The target, a PF05258 family protein from Leptospira borgpetersenii: MKEDLIPSKKIETSEFNVILSQMGITEDNLRERIFVHTLRNRWKEIVGPVFASHSEIDSIRSNRLRILVSHNAYKQELLFLQNRIIRESVRFVGKGIVRSIEISIGKLTTFYSPVLPETKEKKA

The starting binder, a nanobody numbered sequentially along its chain: QVKLEESGGGSVQTGGSLRLTCAASGRTSDLLFVGWFRQAPGKEREFVSGILPPFGSTGYADSVKGRFTISRDNAKNTVDLQMNSLKPEDTAIYYCAASTLEDLNGKFSKLAYWGQGTQVTVSS

Co-folded model of the target and the binder:
Amino acid sequence: MKEDLIPSKKIETSEFNVILSQMGITEDNLRERIFVHTLRNRWKEIVGPVFASHSEIDSIRSNRLRILVSHNAYKQELLFLQNRIIRESVRFVGKGIVRSIEISIGKLTTFYSPVLPETKEKKA
Amino acid sequence: QVKLEESGGGSVQTGGSLRLTCAASGRTSDLLFVGWFRQAPGKEREFVSGILPPFGSTGYADSVKGRFTISRDNAKNTVDLQMNSLKPEDTAIYYCAASTLEDLNGKFSKLAYWGQGTQVTVSS
Repeated sequence: MKEDLIPSKKIETSEFNVILSQMGITEDNLRERIFVHTLRNRWKEIVGPVFASHSEIDSIRSNRLRILVSHNAYKQELLFLQNRIIRESVRFVGKGIVRSIEISIGKLTTFYSPVLPETKEKKA
Repeated sequence: QVKLEESGGGSVQTGGSLRLTCAASGRTSDLLFVGWFRQAPGKEREFVSGILPPFGSTGYADSVKGRFTISRDNAKNTVDLQMNSLKPEDTAIYYCAASTLEDLNGKFSKLAYWGQGTQVTVSS
């Protein structure tokens, strides 16, 4: 039915930028984090469940999507998927945001062994 | 669509403490920003504290730094504001407000969701 909105709640764009600066965050830094967050939420859809359980998005820097993988074998496989990853990313973050991928081997924040359920989607 | 509900308001003497809770329901998986705002009688609404849940970044207005702490419980979809060393000038209606990734649409233009407010009264 009718929403109980408070008339003085509107926040203008300039006011939100002031709030961000009080949090120590530039608009560009937040935009990068939003793109990373968006792709993380769709990562399983982009690369499939197997690769999603053995990789995670680290960052986007200079239009490079930085990906951590748990093992060198996954690095080679994900490199073959580069064009698909770039194409799928356009659907979620738009053109020009991801132009290439960069893959490093390292410890995953949410990785479990292949015999355990995947946990990257626990925020639902 | 996200709904926000504030709780924890009340009356307390100078030097006291209160803990406000902002409970989010509905499509909460894409919460990007949650903030607390307050409005005292005859004054303009002001920013109090904010958090970027995906990133953990927090910020505070100068008037509350060191006295207030914002935190999030991801499992409960709540954002709490712990208010310590309360002063009469903290007396206000406190509002929780939020944005999701859809609300920003790649831009940082407004806070789309607001609660009804909860009264905090600090007596001398």

The site is a largely hydrophobic helical surface, including target F16, I19, M23, L30 and I34, with loop residues such as I11 and I25 alongside. The binder covers it with all three CDR loops and framework residues F37, F47 and W114. Every structure and outcome here is computed, not measured. Each variant is compared with the parent sequence, meaning the best design so far.

In simulations of the complex, the P54->L variant is predicted to bind more favorably than the parent sequence. This CDR2 position rests against target H37 both before and after, and framework R45 gains a contact with target I11. Leucine's longer, more flexible side chain may fit the histidine better, or removing proline may relax the loop. L54 is carried forward.

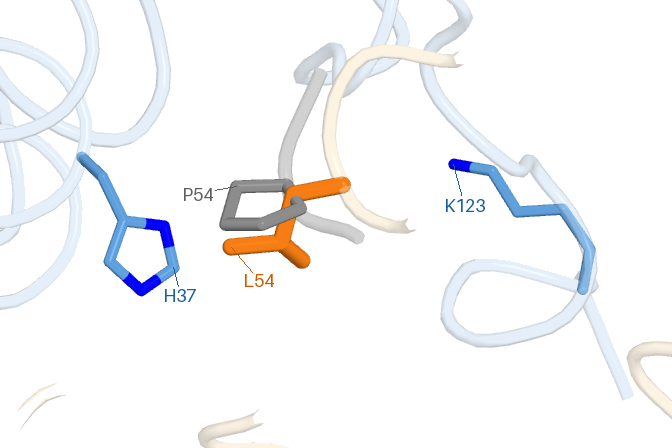
P54->L near target H37 and K123, with the old side chain in gray, the new one in orange and target residues in blue. The close-ups each come from a single predicted structure, whose polar contacts are dashed; only those that persist from model to model count as bonds in the text.

The binder with F55->M is expected to bind about as avidly as the parent sequence. In CDR2, methionine keeps phenylalanine's contacts with target L30 and R33 and also reaches I25, but binder S57 loses its hydrogen bond to R33. Gain and loss may cancel, and F55 stays.

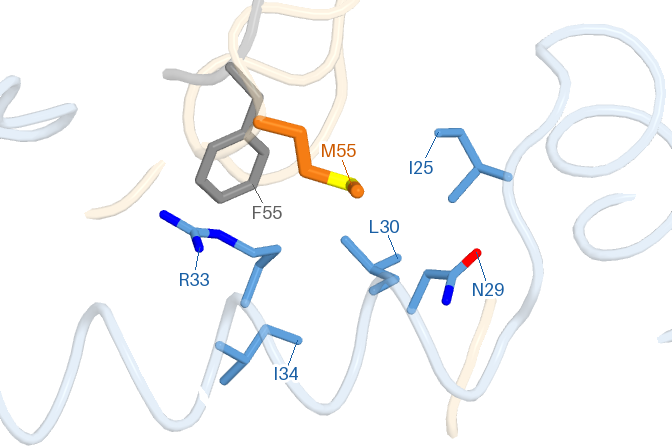
F55->M with target I25, N29, L30, R33 and I34.

With G59->P in place, the binder is predicted to underperform the parent sequence. The CDR2 glycine only grazes target Q22 and M23, whereas proline presses against M23. The binder shifts, giving L54 and F55 new contacts but separating F33 from target M23, F47 from Q22 and R45 from I11. A rigid ring here seems to unseat the neighboring contacts.

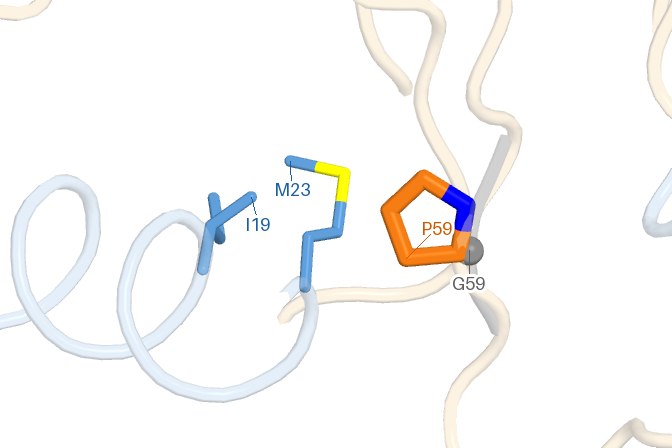
G59->P with target I19 and M23, the old binder overlaid on the new pose.

In complex with the target, the L52->Y variant is predicted to bind less favorably than the parent sequence. Both CDR2 side chains touch target M23, I25 and L30, but with tyrosine, binder F33 and L111 lose target F16, and R45 loses I11. The larger, more polar ring probably props the surfaces apart.

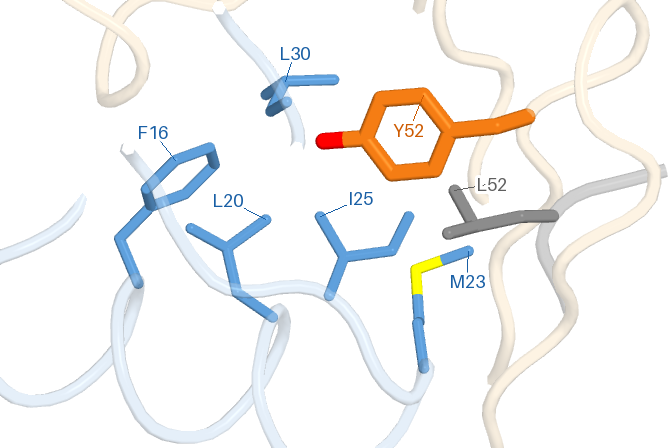
L52->Y with target F16, L20, M23, I25 and L30.

The binder with G59->R + G106->S + L111->M is expected to bind far less avidly than the parent sequence. Originally, G59 lies near target Q22 and M23, and in CDR3, G106 skims I34 while L111 meets I11 and F16. The variant has no reliably predicted placement. Arginine may be too bulky for a glycine's spot, but the three changes cannot be separated.

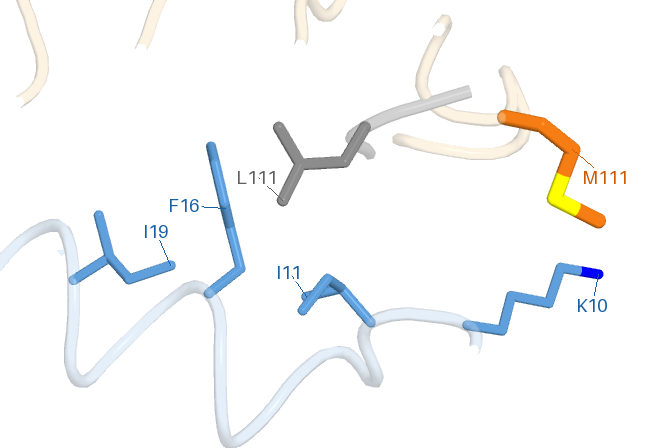
L111->M with target K10, I11, F16 and I19, the variant overlaid on the earlier design's pose.

With F55->Y, the binder is expected to fall short of the parent sequence. Tyrosine stays against target R33 and forms a hydrogen bond to its backbone, but gives up L30. Since methionine keeps L30 and is tolerated, that nonpolar contact seems more valuable than the new bond.

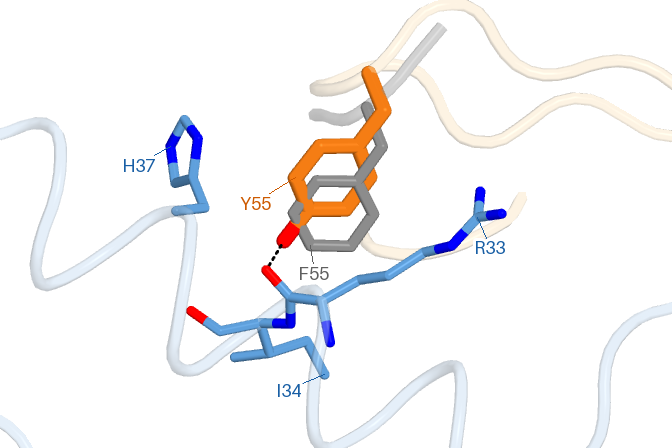
F55->Y with target R33, I34 and H37, the old binder overlaid on the new pose.

In simulations, the F108->W variant is predicted to bind about as favorably as the parent sequence. This CDR3 phenylalanine lies against target F16 and I34, and tryptophan extends the contact to E27, L30 and R31. There is room for the larger ring but no apparent reward, so F108 stays.

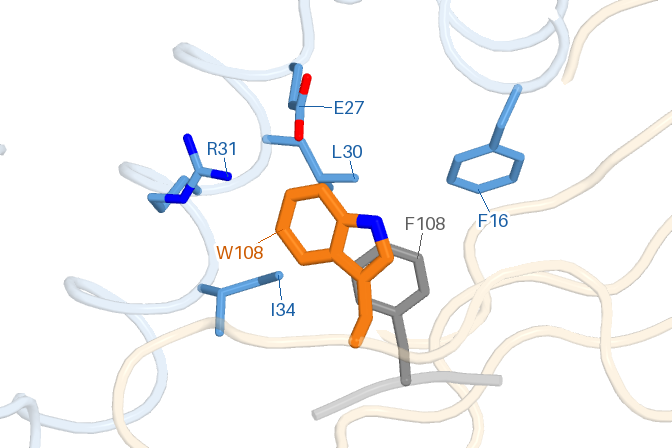
F108->W with target F16, E27, L30, R31 and I34.

The binder with F108->L is expected to bind roughly as avidly as the parent sequence. Leucine keeps target F16 and trades I34 for L30, while binder R45 leaves I11. Position 108 appears to accept hydrophobic side chains of quite different sizes. The parent is unchanged.

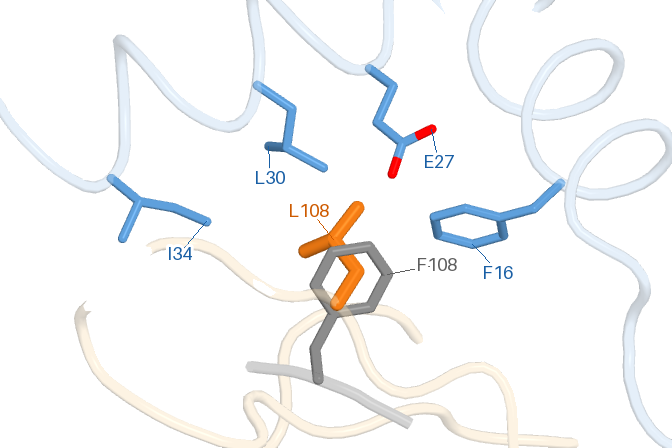
F108->L with target F16, E27, L30 and I34, the old binder overlaid on the new pose.

With L104->F + S109->N + K110->L in CDR3, the binder is predicted to outperform the parent sequence. L104 only brushes target T38, R42 and F92, whereas F104 settles against I34. N109 forms a hydrogen bond to target T13, where serine had no steady partner. L110 gives up lysine's bond to T13, but touches F16 and pairs its backbone with that of I11.

The binder also shifts. A112 pairs with the backbone of target K9 and touches I11, and W114 bonds to the backbone of S8, while L52 loses L30 and both R45 and L111 lose I11. Better hydrophobic cover and strand-like pairing could each contribute, so no single change gets the credit. All three are carried forward.

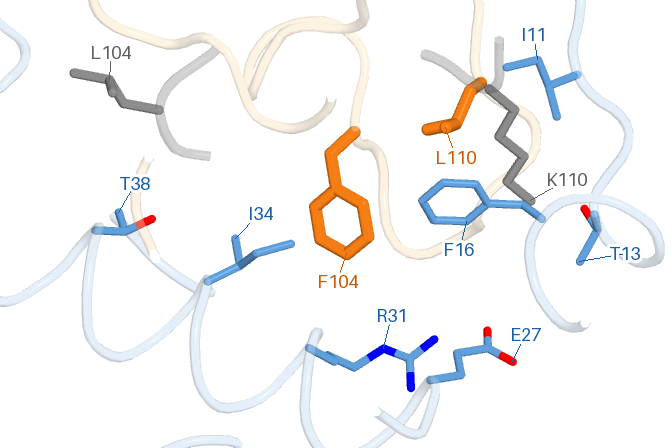
K110->L and L104->F with target I11, T13, F16, E27, R31, I34 and T38.

In the modelled complex, the S57->N variant is predicted to bind more favorably than the parent sequence. The CDR2 serine touches target I25 and forms a hydrogen bond to R33. Asparagine keeps that bond and adds another to the backbone of M23, while binder L52 picks up I25. Framework Y95 loses target P7 and W114 loses its bond to S8, but an amide that can both donate and accept hydrogen bonds apparently outweighs this. N57 joins the parent.

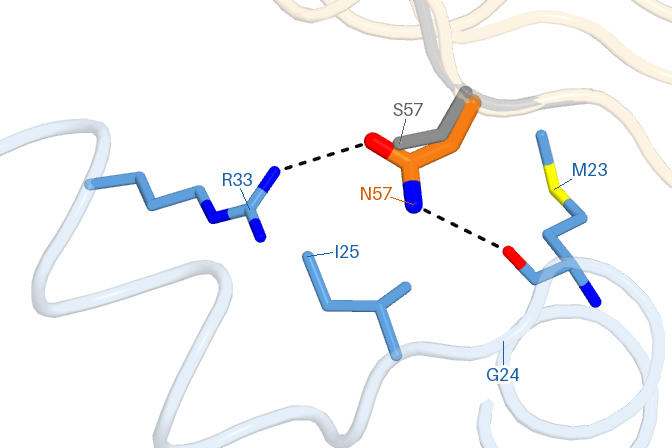
S57->N with target M23, G24, I25 and R33.

The binder with N105->L is expected to bind about as avidly as the parent sequence. The CDR3 asparagine has no lasting contact, while leucine reaches target I34 and F35. The binder moves, and F104 replaces F108 against target F16. This looks like a reshuffling of hydrophobic contacts without net gain, and N105 stays.

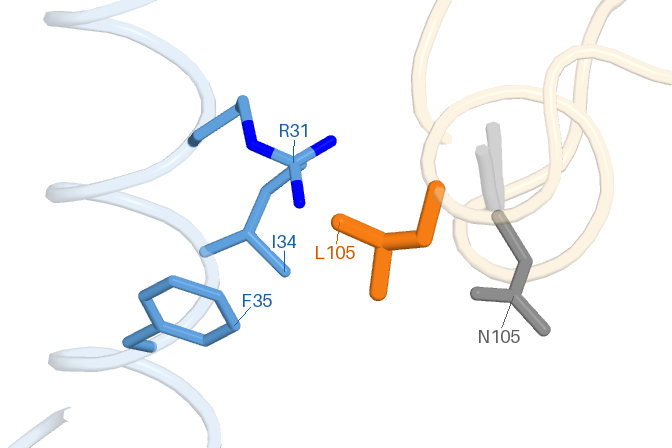
N105->L with target R31, I34 and F35.

With L111->I, the binder is expected to match the parent sequence. Leucine by now has no consistent partner, whereas isoleucine touches target I11, and binder R45 gains a hydrogen bond to the backbone of S8. These contacts at the edge of the site seem to add little, so L111 remains.

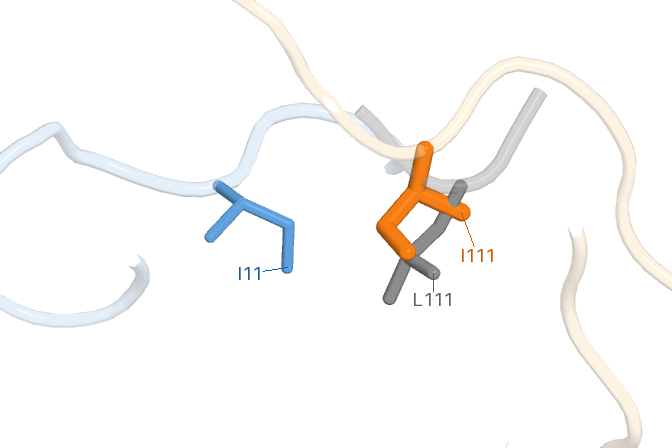
L111->I with target I11.

In simulations, the T58->P variant is predicted to bind less favorably than the parent sequence. Either CDR2 residue makes only glancing contact with target Q22 and M23, so the contacts do not explain the loss. Proline may strain the backbone next to N57.

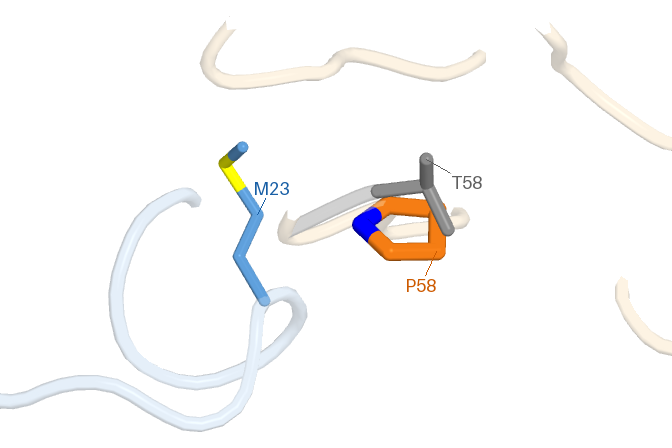
T58->P with target M23.

The binder with L110->K is expected to bind about as avidly as the parent sequence. Restoring the original lysine removes this position's contact with target F16 and puts nothing steady in its place. L110 is kept, although the current design evidently does not depend on it.

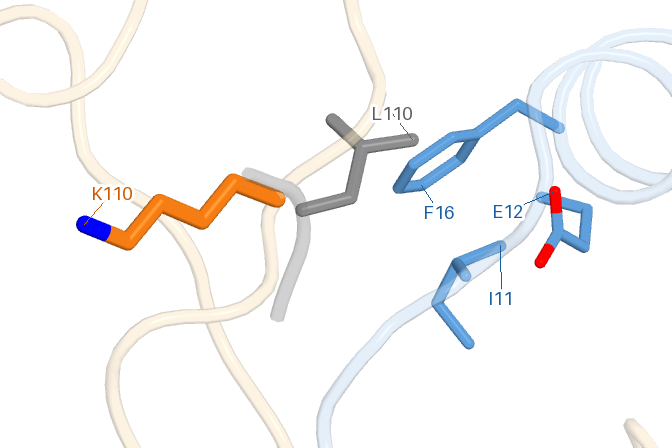
L110->K with target I11, E12 and F16.

With G50->L + N57->M + L101->M, the binder is predicted to fall far below the parent sequence. In CDR2, G50 scarcely meets target M23, while leucine pushes against both F16 and M23. M57 exchanges asparagine's two hydrogen bonds for nonpolar contact with M23 and I25. In CDR3, M101 keeps target I34 and adds H37. The binder shifts, so that F33 loses target I19 and M23, and F37 loses I19. Crowding at the center and the missing bonds are both plausible causes.

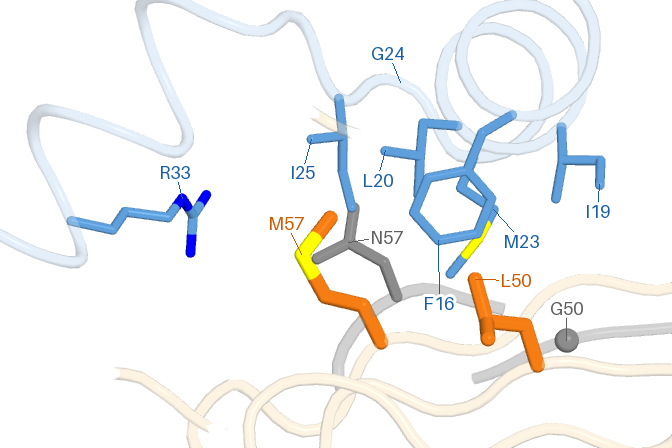
N57->M and G50->L with target F16, I19, L20, M23, G24, I25 and R33.

In complex with the target, the S99->I + F108->P + L111->I variant is predicted to bind about as favorably as the parent sequence. In CDR3, S99 and L111 have no steady partners, whereas I99 reaches target F16 and I111 grazes K9. P108 leaves F16 and makes a backbone hydrogen bond to T13. I99 may be covering for the lost phenylalanine. None of the three is kept.

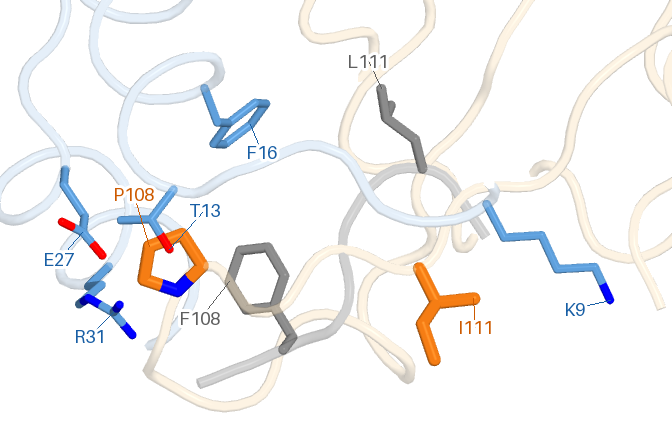
F108->P and L111->I with target K9, T13, F16, E27 and R31, the old binder overlaid on the new pose.

The binder with N109->D is expected to bind roughly as avidly as the parent sequence. Asparagine here now only skims target K10. With aspartate, the backbone pairs with target I11, binder L111 pairs with K9, and L52 regains L30. The extra bonds bring no clear predicted benefit, and N109 stays.

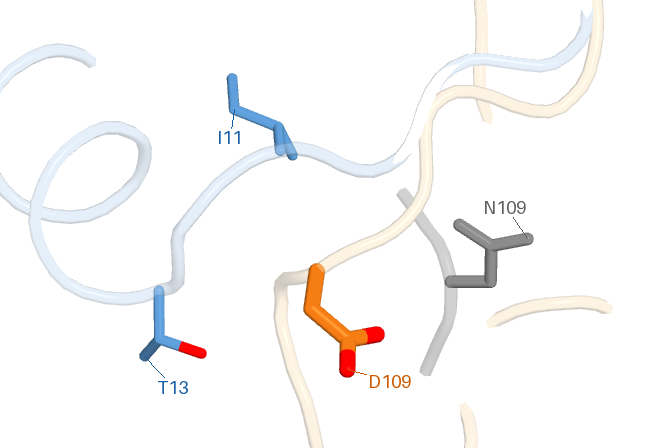
N109->D with target I11 and T13, the old binder overlaid on the new pose.

With G50->Y in place, the binder is predicted to underperform the parent sequence by a wide margin. Glycine sits just off target M23, and with tyrosine no dependable binding arrangement emerges. Together with the earlier variant carrying L50, this suggests there is little room for a large side chain here.

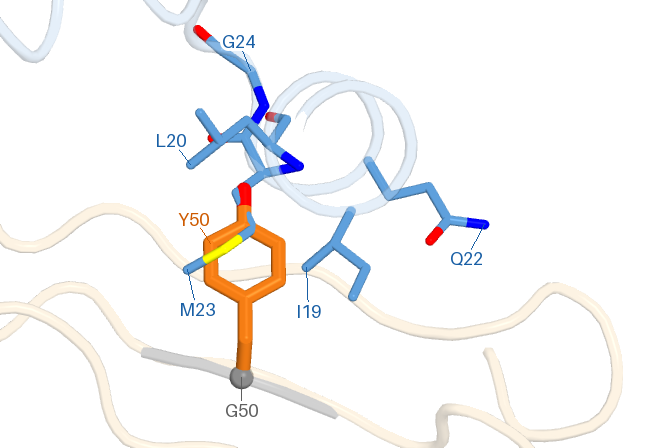
G50->Y with target I19, L20, Q22, M23 and G24, the variant overlaid on the earlier design's pose.

The best design overall carries P54->L + S57->N + L104->F + S109->N + K110->L: QVKLEESGGGSVQTGGSLRLTCAASGRTSDLLFVGWFRQAPGKEREFVSGILPLFGNTGYADSVKGRFTISRDNAKNTVDLQMNSLKPEDTAIYYCAASTLEDFNGKFNLLAYWGQGTQVTVSS

It is predicted to bind far better than the starting nanobody, with moderate confidence in the modelled interface.

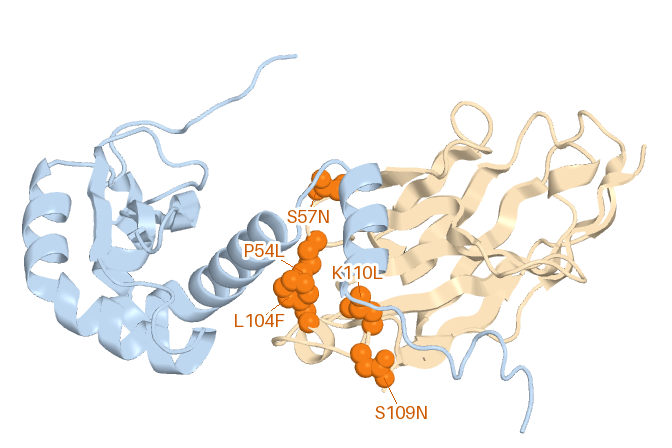
The final complex, with the target in pale blue, the binder in pale orange and side chains that differ from the start as orange spheres.

The predictions favor a binder that lies close against this target's hydrophobic helices. Binder F33, F37 and F47 cover target I19, with F33 also reaching F16 and M23, and L52 meets M23 and I25. Binder L32, F55, L101 and F104 gather around target I34, while F108 and L110 cover F16. Leucine is preferred to proline at position 54, beside target H37, and position 55 suits a nonpolar side chain that reaches L30. The clearest polar preference is asparagine at 57, bridging target R33 and the backbone of M23.

CDR3 positions 105 and 108 to 111 are forgiving, though extra contacts there do not ensure a predicted gain. The predictions favor keeping glycine at 50 and 59, and avoiding proline at 58 and 59 and tyrosine at 50, 52 and 55.